User: The target is the Halobacterial output domain-containing protein from Natronorubrum.

Target sequence: MDHHDRLQNDTQVEIQTERQDPESIVETILRGLAALENVPVTELEPLYEQINPDALISFHRHAKDFDTSFTIEFAVDDYTIMLSQTDTVCIRDSRTA

Starting minibinder: SSILEMPGARLTLDTENLSVEQARRLFEDFRDIFEFQPPEVLERAERRREELLREVDEEIRRRRGN

Structure prediction before any mutation:
């Protein structure tokens, strides 16, 4: 046991997830959102209703090909997502301080 | 760094050492990520993108000398 009630962790306000080959950066974001929501990816609201995921994959691929530094920060629902050239995705709940 | 913002989204991009074409490709990809924004947001972002591309082009020309 379990004590892991005492972990309560019940409200995670931020998660960092690293992209792992061969997944795309979109899959990395989905894993982070699913972990914050504590649900399977299949239960998440569709990300593509708010962003075009193919375009994000294209940006990420081109930025790596050009070896350039970048940060993209954007909101999805109540979350703020930040990604950079390091392949680390940070997701936090925008409503909590 | 070049910064392109819209409501709810921000790109910070280091354009040093990028060609104009490379910068254009990245700005176009960024625009396309948020293609579902209202038209007036997209128009404002497009004007800013064109401004940023002109700045990249001017910097390249300056490096070639006068």
């Amino acid at each position: 046991m379990d004590h892991h009630d005492r972990l309560q962790n019940d409200t995670q306000v931020e998660i960092q997830t690293e992209r792992q080959d061969p997944e795309s950066i979109v899959e990395t974001i989905l894993r982070g959102l699913a972990a914050l929501e504590n649900v399977p990816v299949t239960e998440l609201e569709p990300l593509y209703e708010q962003i075009n995921p193919d375009a994000l994959i294209s940006f990420h691929r081109h930025a790596k090909d050009f070896d350039t530094s970048f940060t993209i920060e954007f909101a999805v629902d109540d979350y703020t997502i930040m990604l950079s050239q390091t392949d680390t995705v940070c997701i936090r709940d925008s409503r909590t301080a | 760094s070049s910064i392109l913002e819209m409501p709810g989204a921000r790109l910070t991009l280091d354009t040093e050492n990028l060609s104009v074409e490379q910068a254009r490709r990245l700005f176009e990809d960024f625009r396309d990520i948020f293609e579902f924004q209202p038209p007036e947001v997209l128009e404002r972002a497009e004007r800013r993108r064109e401004e940023l591309l002109r700045e990249v082009d001017e910097e390249i020309r300056r490096r070639r000398g006068n």

Expert: Every structure and effect here is predicted, and none comes from a binding measurement.

User: Does E58V+I60V reduce the binder's affinity for the target?

Expert: No, it is predicted to raise it, so this mutant becomes the baseline. Both positions lie in the binder's second helix and make no lasting contact with the target before or after. The interface doesn't explain the gain, though an effect on the binder's own fold is possible.

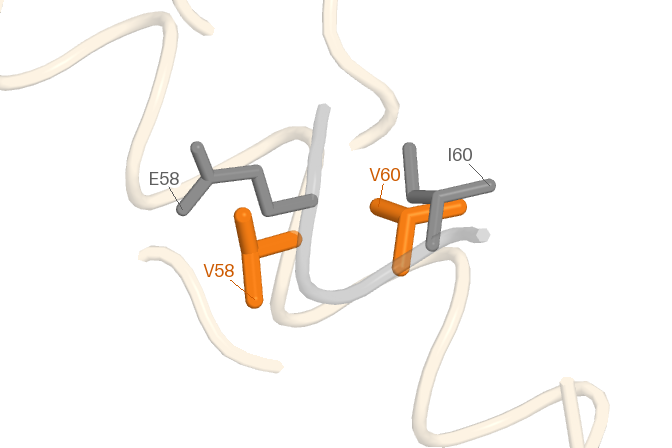
E58V+I60V, with no target residue near enough to draw; close-ups show old side chains in gray, new ones in orange and target residues in blue. Here and below, any dashes link polar atoms that lie close in one sampled model; the discussion ignores those that don't recur across predictions.

User: Before I order D14T+F34W, does it hurt binding?

Expert: Yes, predicted binding suffers badly, and the baseline stays. Both are loop swaps. T14 keeps the backbone pairing with target S69 but loses a hydrogen bond to target T68. W34 meets target I51 and F74 as phenylalanine does, yet binder F36 loses target Q50. The larger ring may crowd the loop, but either swap could be responsible.

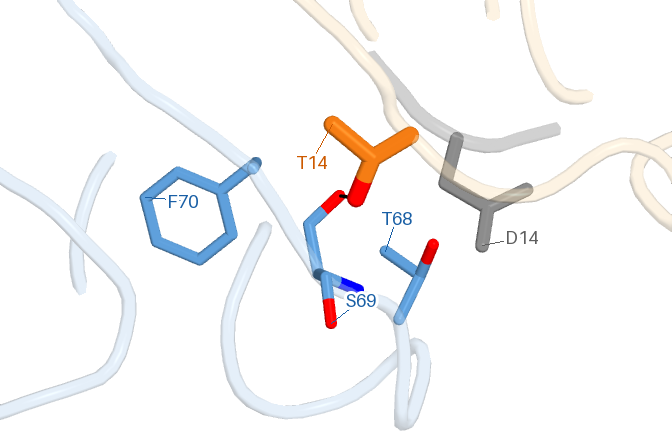
D14T beside target T68, S69 and F70.

User: Predict the consequence of L11Y+D14R+F34M for target engagement.

Expert: Probably much weaker engagement, so it is dropped. Y11, in the binder's second strand, adds target I72 to its contact with F59, and R14 keeps the aspartate's contacts. M34, however, loses target F74 and only grazes I51, while binder F30 loses I72. Thinner hydrophobic packing plausibly outweighs the new hydrogen bonds from binder T12 to target T71.

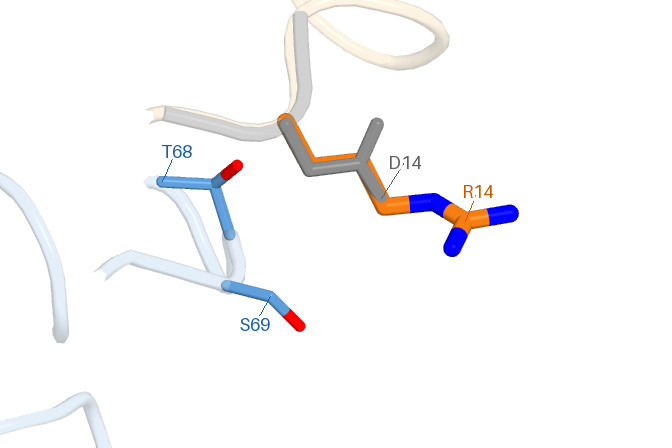
D14R beside target T68 and S69.

User: Verdict on T12S+D29E?

Expert: Neutral in the predictions, so the baseline stands. Strand position 12 pairs with target T71 through its backbone, which serine does equally well. In the first helix, E29 keeps the hydrogen bond to target H62 and lies against that ring, but gives up the bond to target S58, perhaps an even trade.

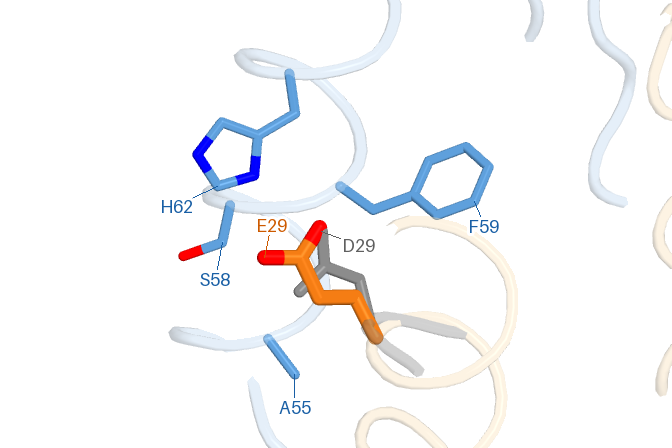
D29E with target A55, S58, F59 and H62.

User: State how Q22E+D29E alters the interaction.

Expert: The predicted interaction is diminished, and the pair is set aside. E29 behaves as in the previous, neutral mutant, so suspicion falls on Q22E in the first helix. It still touches target F66, but a negative charge may suit that aromatic face less than a neutral amide does.

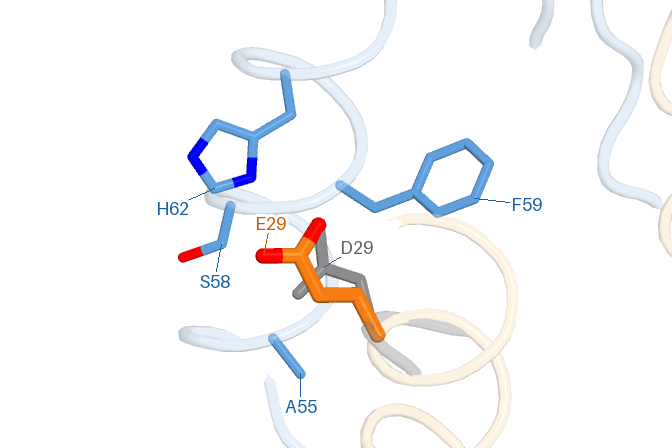
D29E near target A55, S58, F59 and H62.

User: Does A9V+E59S reduce affinity?

Expert: No, predicted affinity rises, making this the new baseline. In the second strand, A9 only brushes target E73 and F74, whereas V9 rests against F74. Binder L11 also gains target I72, and binder I33 gains target F59. Snugger hydrophobic packing may help, though E59S, out of contact in the second helix, could contribute too.

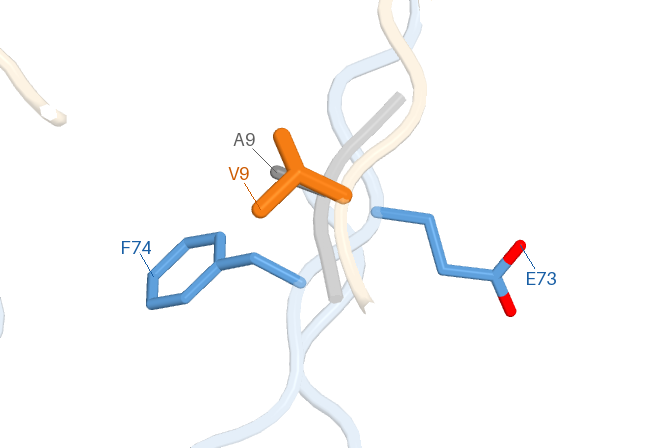
A9V beside target E73 and F74.

User: If I order L11A+E35D, does binding suffer?

Expert: Yes, severely in the predictions, so the baseline holds. A11 still touches target I72 but no longer reaches F59. In the loop, D35 keeps the hydrogen bond to target N52 without lying against it, and binder F36 loses target E49. Both side chains get shorter, probably leaving gaps.

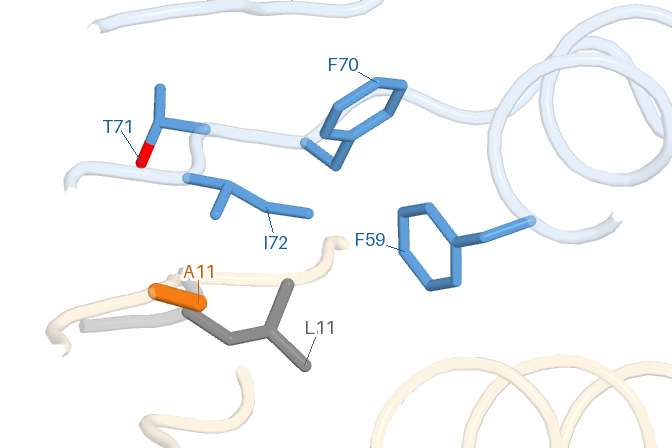
L11A with target F59, F70, T71 and I72.

User: What does L11F+L26A+F34Y do to engagement?

Expert: It probably weakens it greatly, and is discarded. F11 retains target F59 and I72. In the first helix, L26 nestles among target F59, H62, A63 and F66, while A26 merely skims the two phenylalanines. Y34 loses target I51, I72 and F74, perhaps because its hydroxyl fits poorly among them. Either loss could be costly.

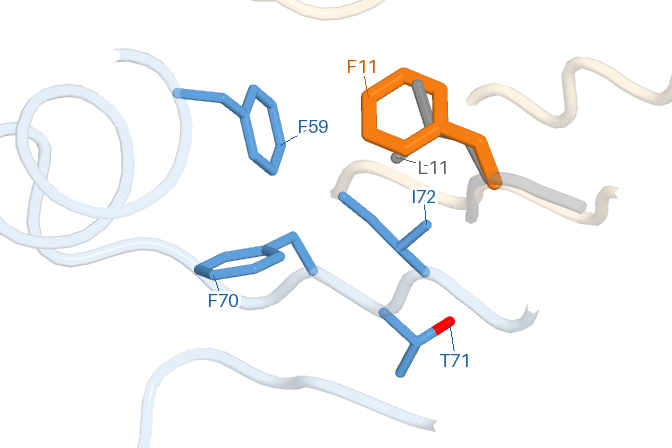
L11F with target F59, F70, T71 and I72.

User: Verdict on Q22D+F34L+E35I?

Expert: Strongly detrimental, as predicted, so it is not kept. D22 again puts an acid against target F66. L34 loses target I72 and F74 and hardly reaches I51. I35 touches target Q50, I51 and N52 but cannot form the glutamate's hydrogen bond to N52. Binder F36 also loses target E49 and Q50, suggesting a poorly seated loop.

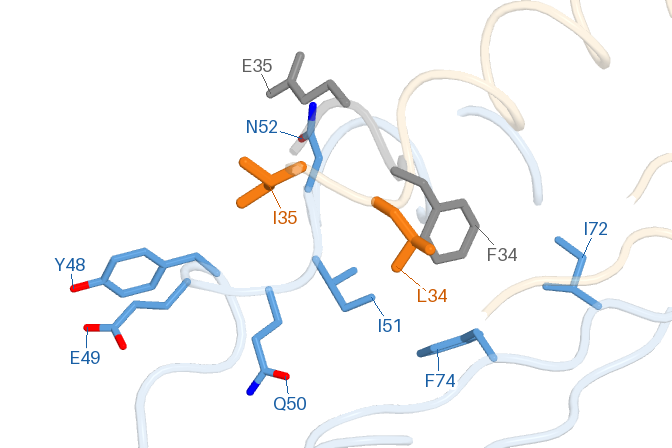
F34L+E35I with target Y48, E49, Q50, I51, N52, I72 and F74.

User: How does R25N+F36N alter the interaction?

Expert: It is expected to diminish it, leaving the baseline in place. R25, in the first helix, lies along target H62 and F66, and loop residue F36 covers target E49, Q50 and I51. The small, polar asparagines keep only glancing contacts, so lost surface coverage is the likely cost.

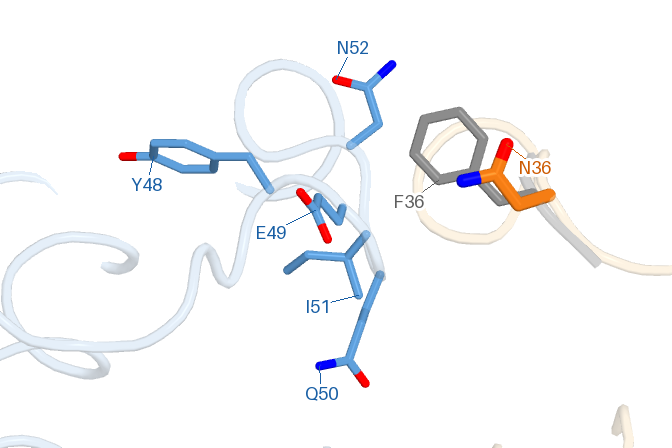
F36N with target Y48, E49, Q50, I51 and N52.

User: Does R10K+D32I+F34Q reduce affinity?

Expert: Yes, predicted affinity falls sharply, and the mutant is dropped. K10 preserves the strand's backbone bond to target E73, and I32, in the first helix, sits closer against target N52 and A55. Polar Q34 loses all steady contact, and binder F30 and F36 lose partners too. Every mutant replacing F34 fares badly, which implicates that position, although it never changes alone.

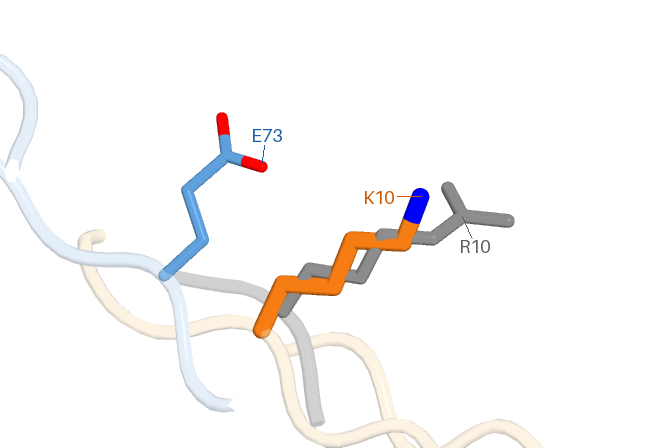
R10K beside target E73.

User: Before V9R+L18Y goes on the order sheet, does it hurt binding?

Expert: Yes, predicted binding suffers heavily, so the baseline remains. R9 still meets target F74, and loop residue Y18 still meets target T68. Nearby, though, binder L11 loses target I72, D14 loses its bond to T68, and F36 loses E49. The bulkier side chains may unsettle the strand from both ends.

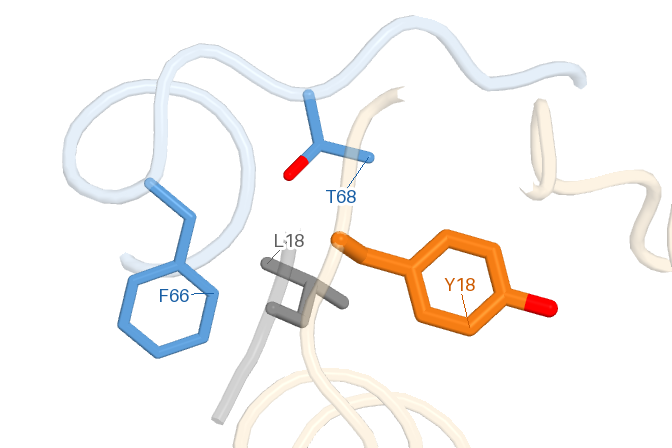
L18Y beside target F66 and T68.

User: Predict the consequence of V9A+D29E+R49I.

Expert: Probably stronger engagement, and this becomes the baseline. The restored A9 now rests against target F74, so valine seems dispensable there. E29 adds packing against target H62 to the hydrogen bond. Binder I49, in the second helix, stays out of contact, like the arginine. D29E brings no gain in its earlier pairings, so no single swap can be credited.

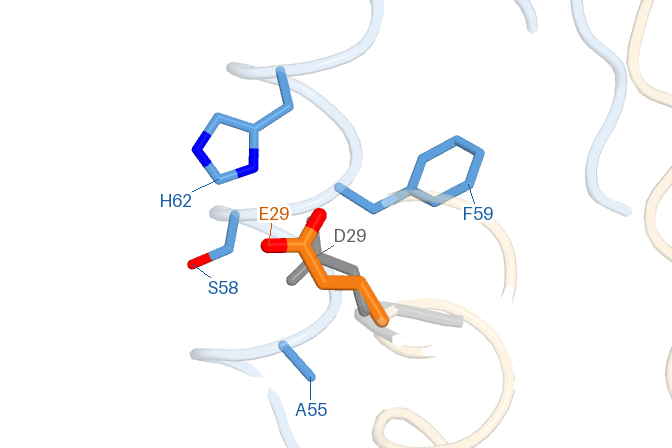
D29E alongside target A55, S58, F59 and H62.

User: Verdict on L26K+E29D?

Expert: Predicted to be detrimental, so it is left out. K26 hydrogen-bonds to target H62 but keeps only F59 of the leucine's four packing partners. D29 loses target S58 and H62. One new bond apparently cannot make up for the lost coverage of the target's helix.

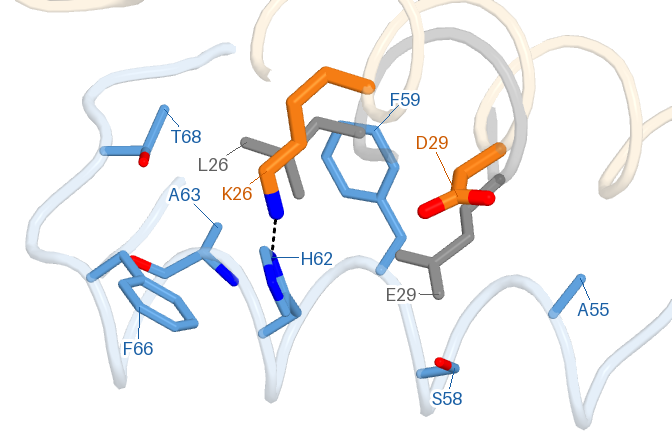
L26K+E29D with target A55, S58, F59, H62, A63, F66 and T68.

User: State how T12R+R25Q+E29Q alters the interaction.

Expert: The predicted interaction is essentially unaltered, as is the baseline. R12 keeps its backbone pairing with target T71 and adds a hydrogen bond to it. Q25 still touches target H62, and Q29 still hydrogen-bonds to it, suggesting that neither position needs a charge.

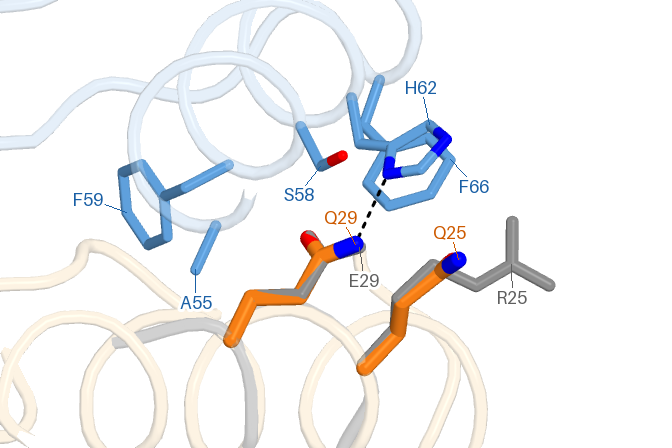
R25Q+E29Q with target A55, S58, F59, H62 and F66.

User: Does R25M+L26H reduce affinity?

Expert: No, predicted affinity stays about level, and the baseline is retained. M25 spans target H62 and F66. H26 keeps all the leucine's partners and hydrogen-bonds to target T68, while binder D14 loses its own bond to T68. Histidine seems to fill this site as alanine and lysine do not.

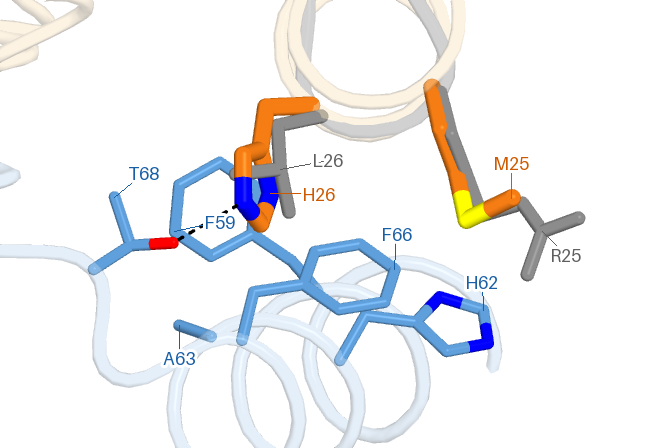
R25M+L26H with target F59, H62, A63, F66 and T68.

User: If I order R25L+D32L, does it hurt binding?

Expert: No, it is predicted to be essentially neutral, and is not adopted. L25 covers target H62 and F66, L32 settles against target A55, and binder N17 gains hydrogen bonds to target F66, D67 and T68. The contacts don't explain why these additions bring no gain.

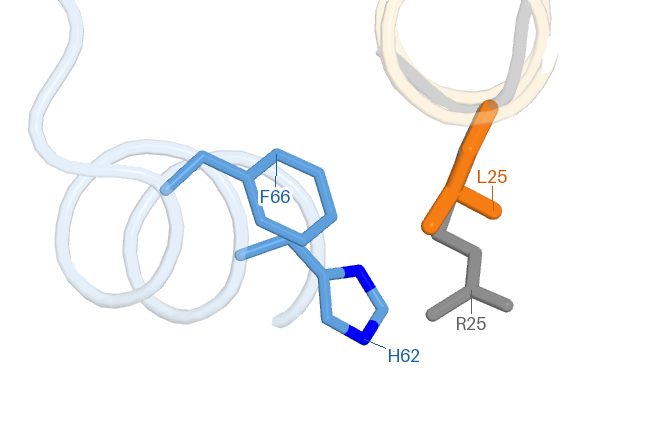
R25L beside target H62 and F66.

User: And the consequence of L18M+E35M for engagement?

Expert: Probably no change, so the baseline stays. M18 touches target F66 and T68 more lightly than leucine. M35 still lies against target N52 without the hydrogen bond, so that bond appears dispensable.

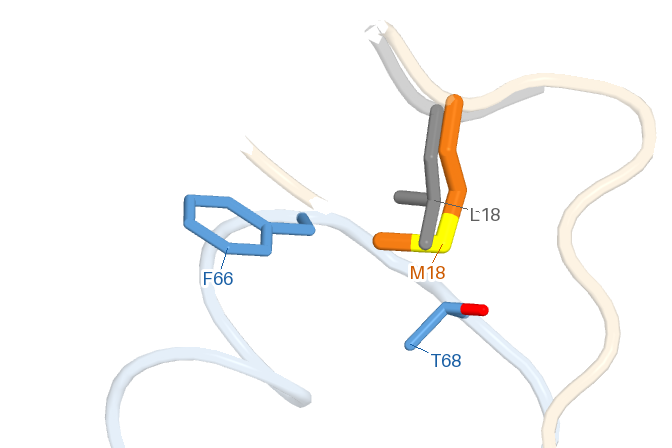
L18M beside target F66 and T68.

User: Which design is best overall, and what does this target want?

Expert: The best carries D29E+R49I+E58V+E59S+I60V, with a confidently modelled interface and far better predicted binding than the start.

Final sequence: SSILEMPGARLTLDTENLSVEQARRLFEEFRDIFEFQPPEVLERAERRIEELLREVDVSVRRRRGN

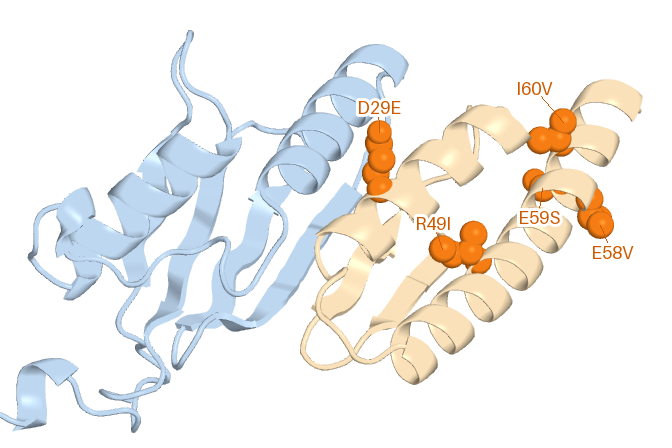
The final complex, with the target pale blue, the binder pale orange and side chains that differ from the start as orange spheres.

The predictions favor a binder whose G8, R10, T12 and D14 pair backbone to backbone with target A75, E73, T71 and S69. Position 12 tolerates varied side chains, while 9 is best left as alanine or valine.

Beside that strand, they favor hydrophobic coverage: binder L11 and F30 against target F59 and I72, I33 against I51, A55 and L56, F34 against I51 and F74, and F36 along E49 to I51. Phenylalanine at 34 looks especially worth keeping. Around target H62 and F66, they favor leucine or histidine at binder 26, a hydrogen-bonding side chain such as glutamate or glutamine at 29, and something longer than asparagine at 25.

The swaps to avoid, all seen only in combination, are alanine at 11 or 26, lysine at 26, acids at 22, arginine at 9, tyrosine at 18 and asparagine at 36. Extra contacts alone do not ensure a predicted gain, and every improving mutant includes a swap in the binder's second helix, so positions away from the target deserve attention too.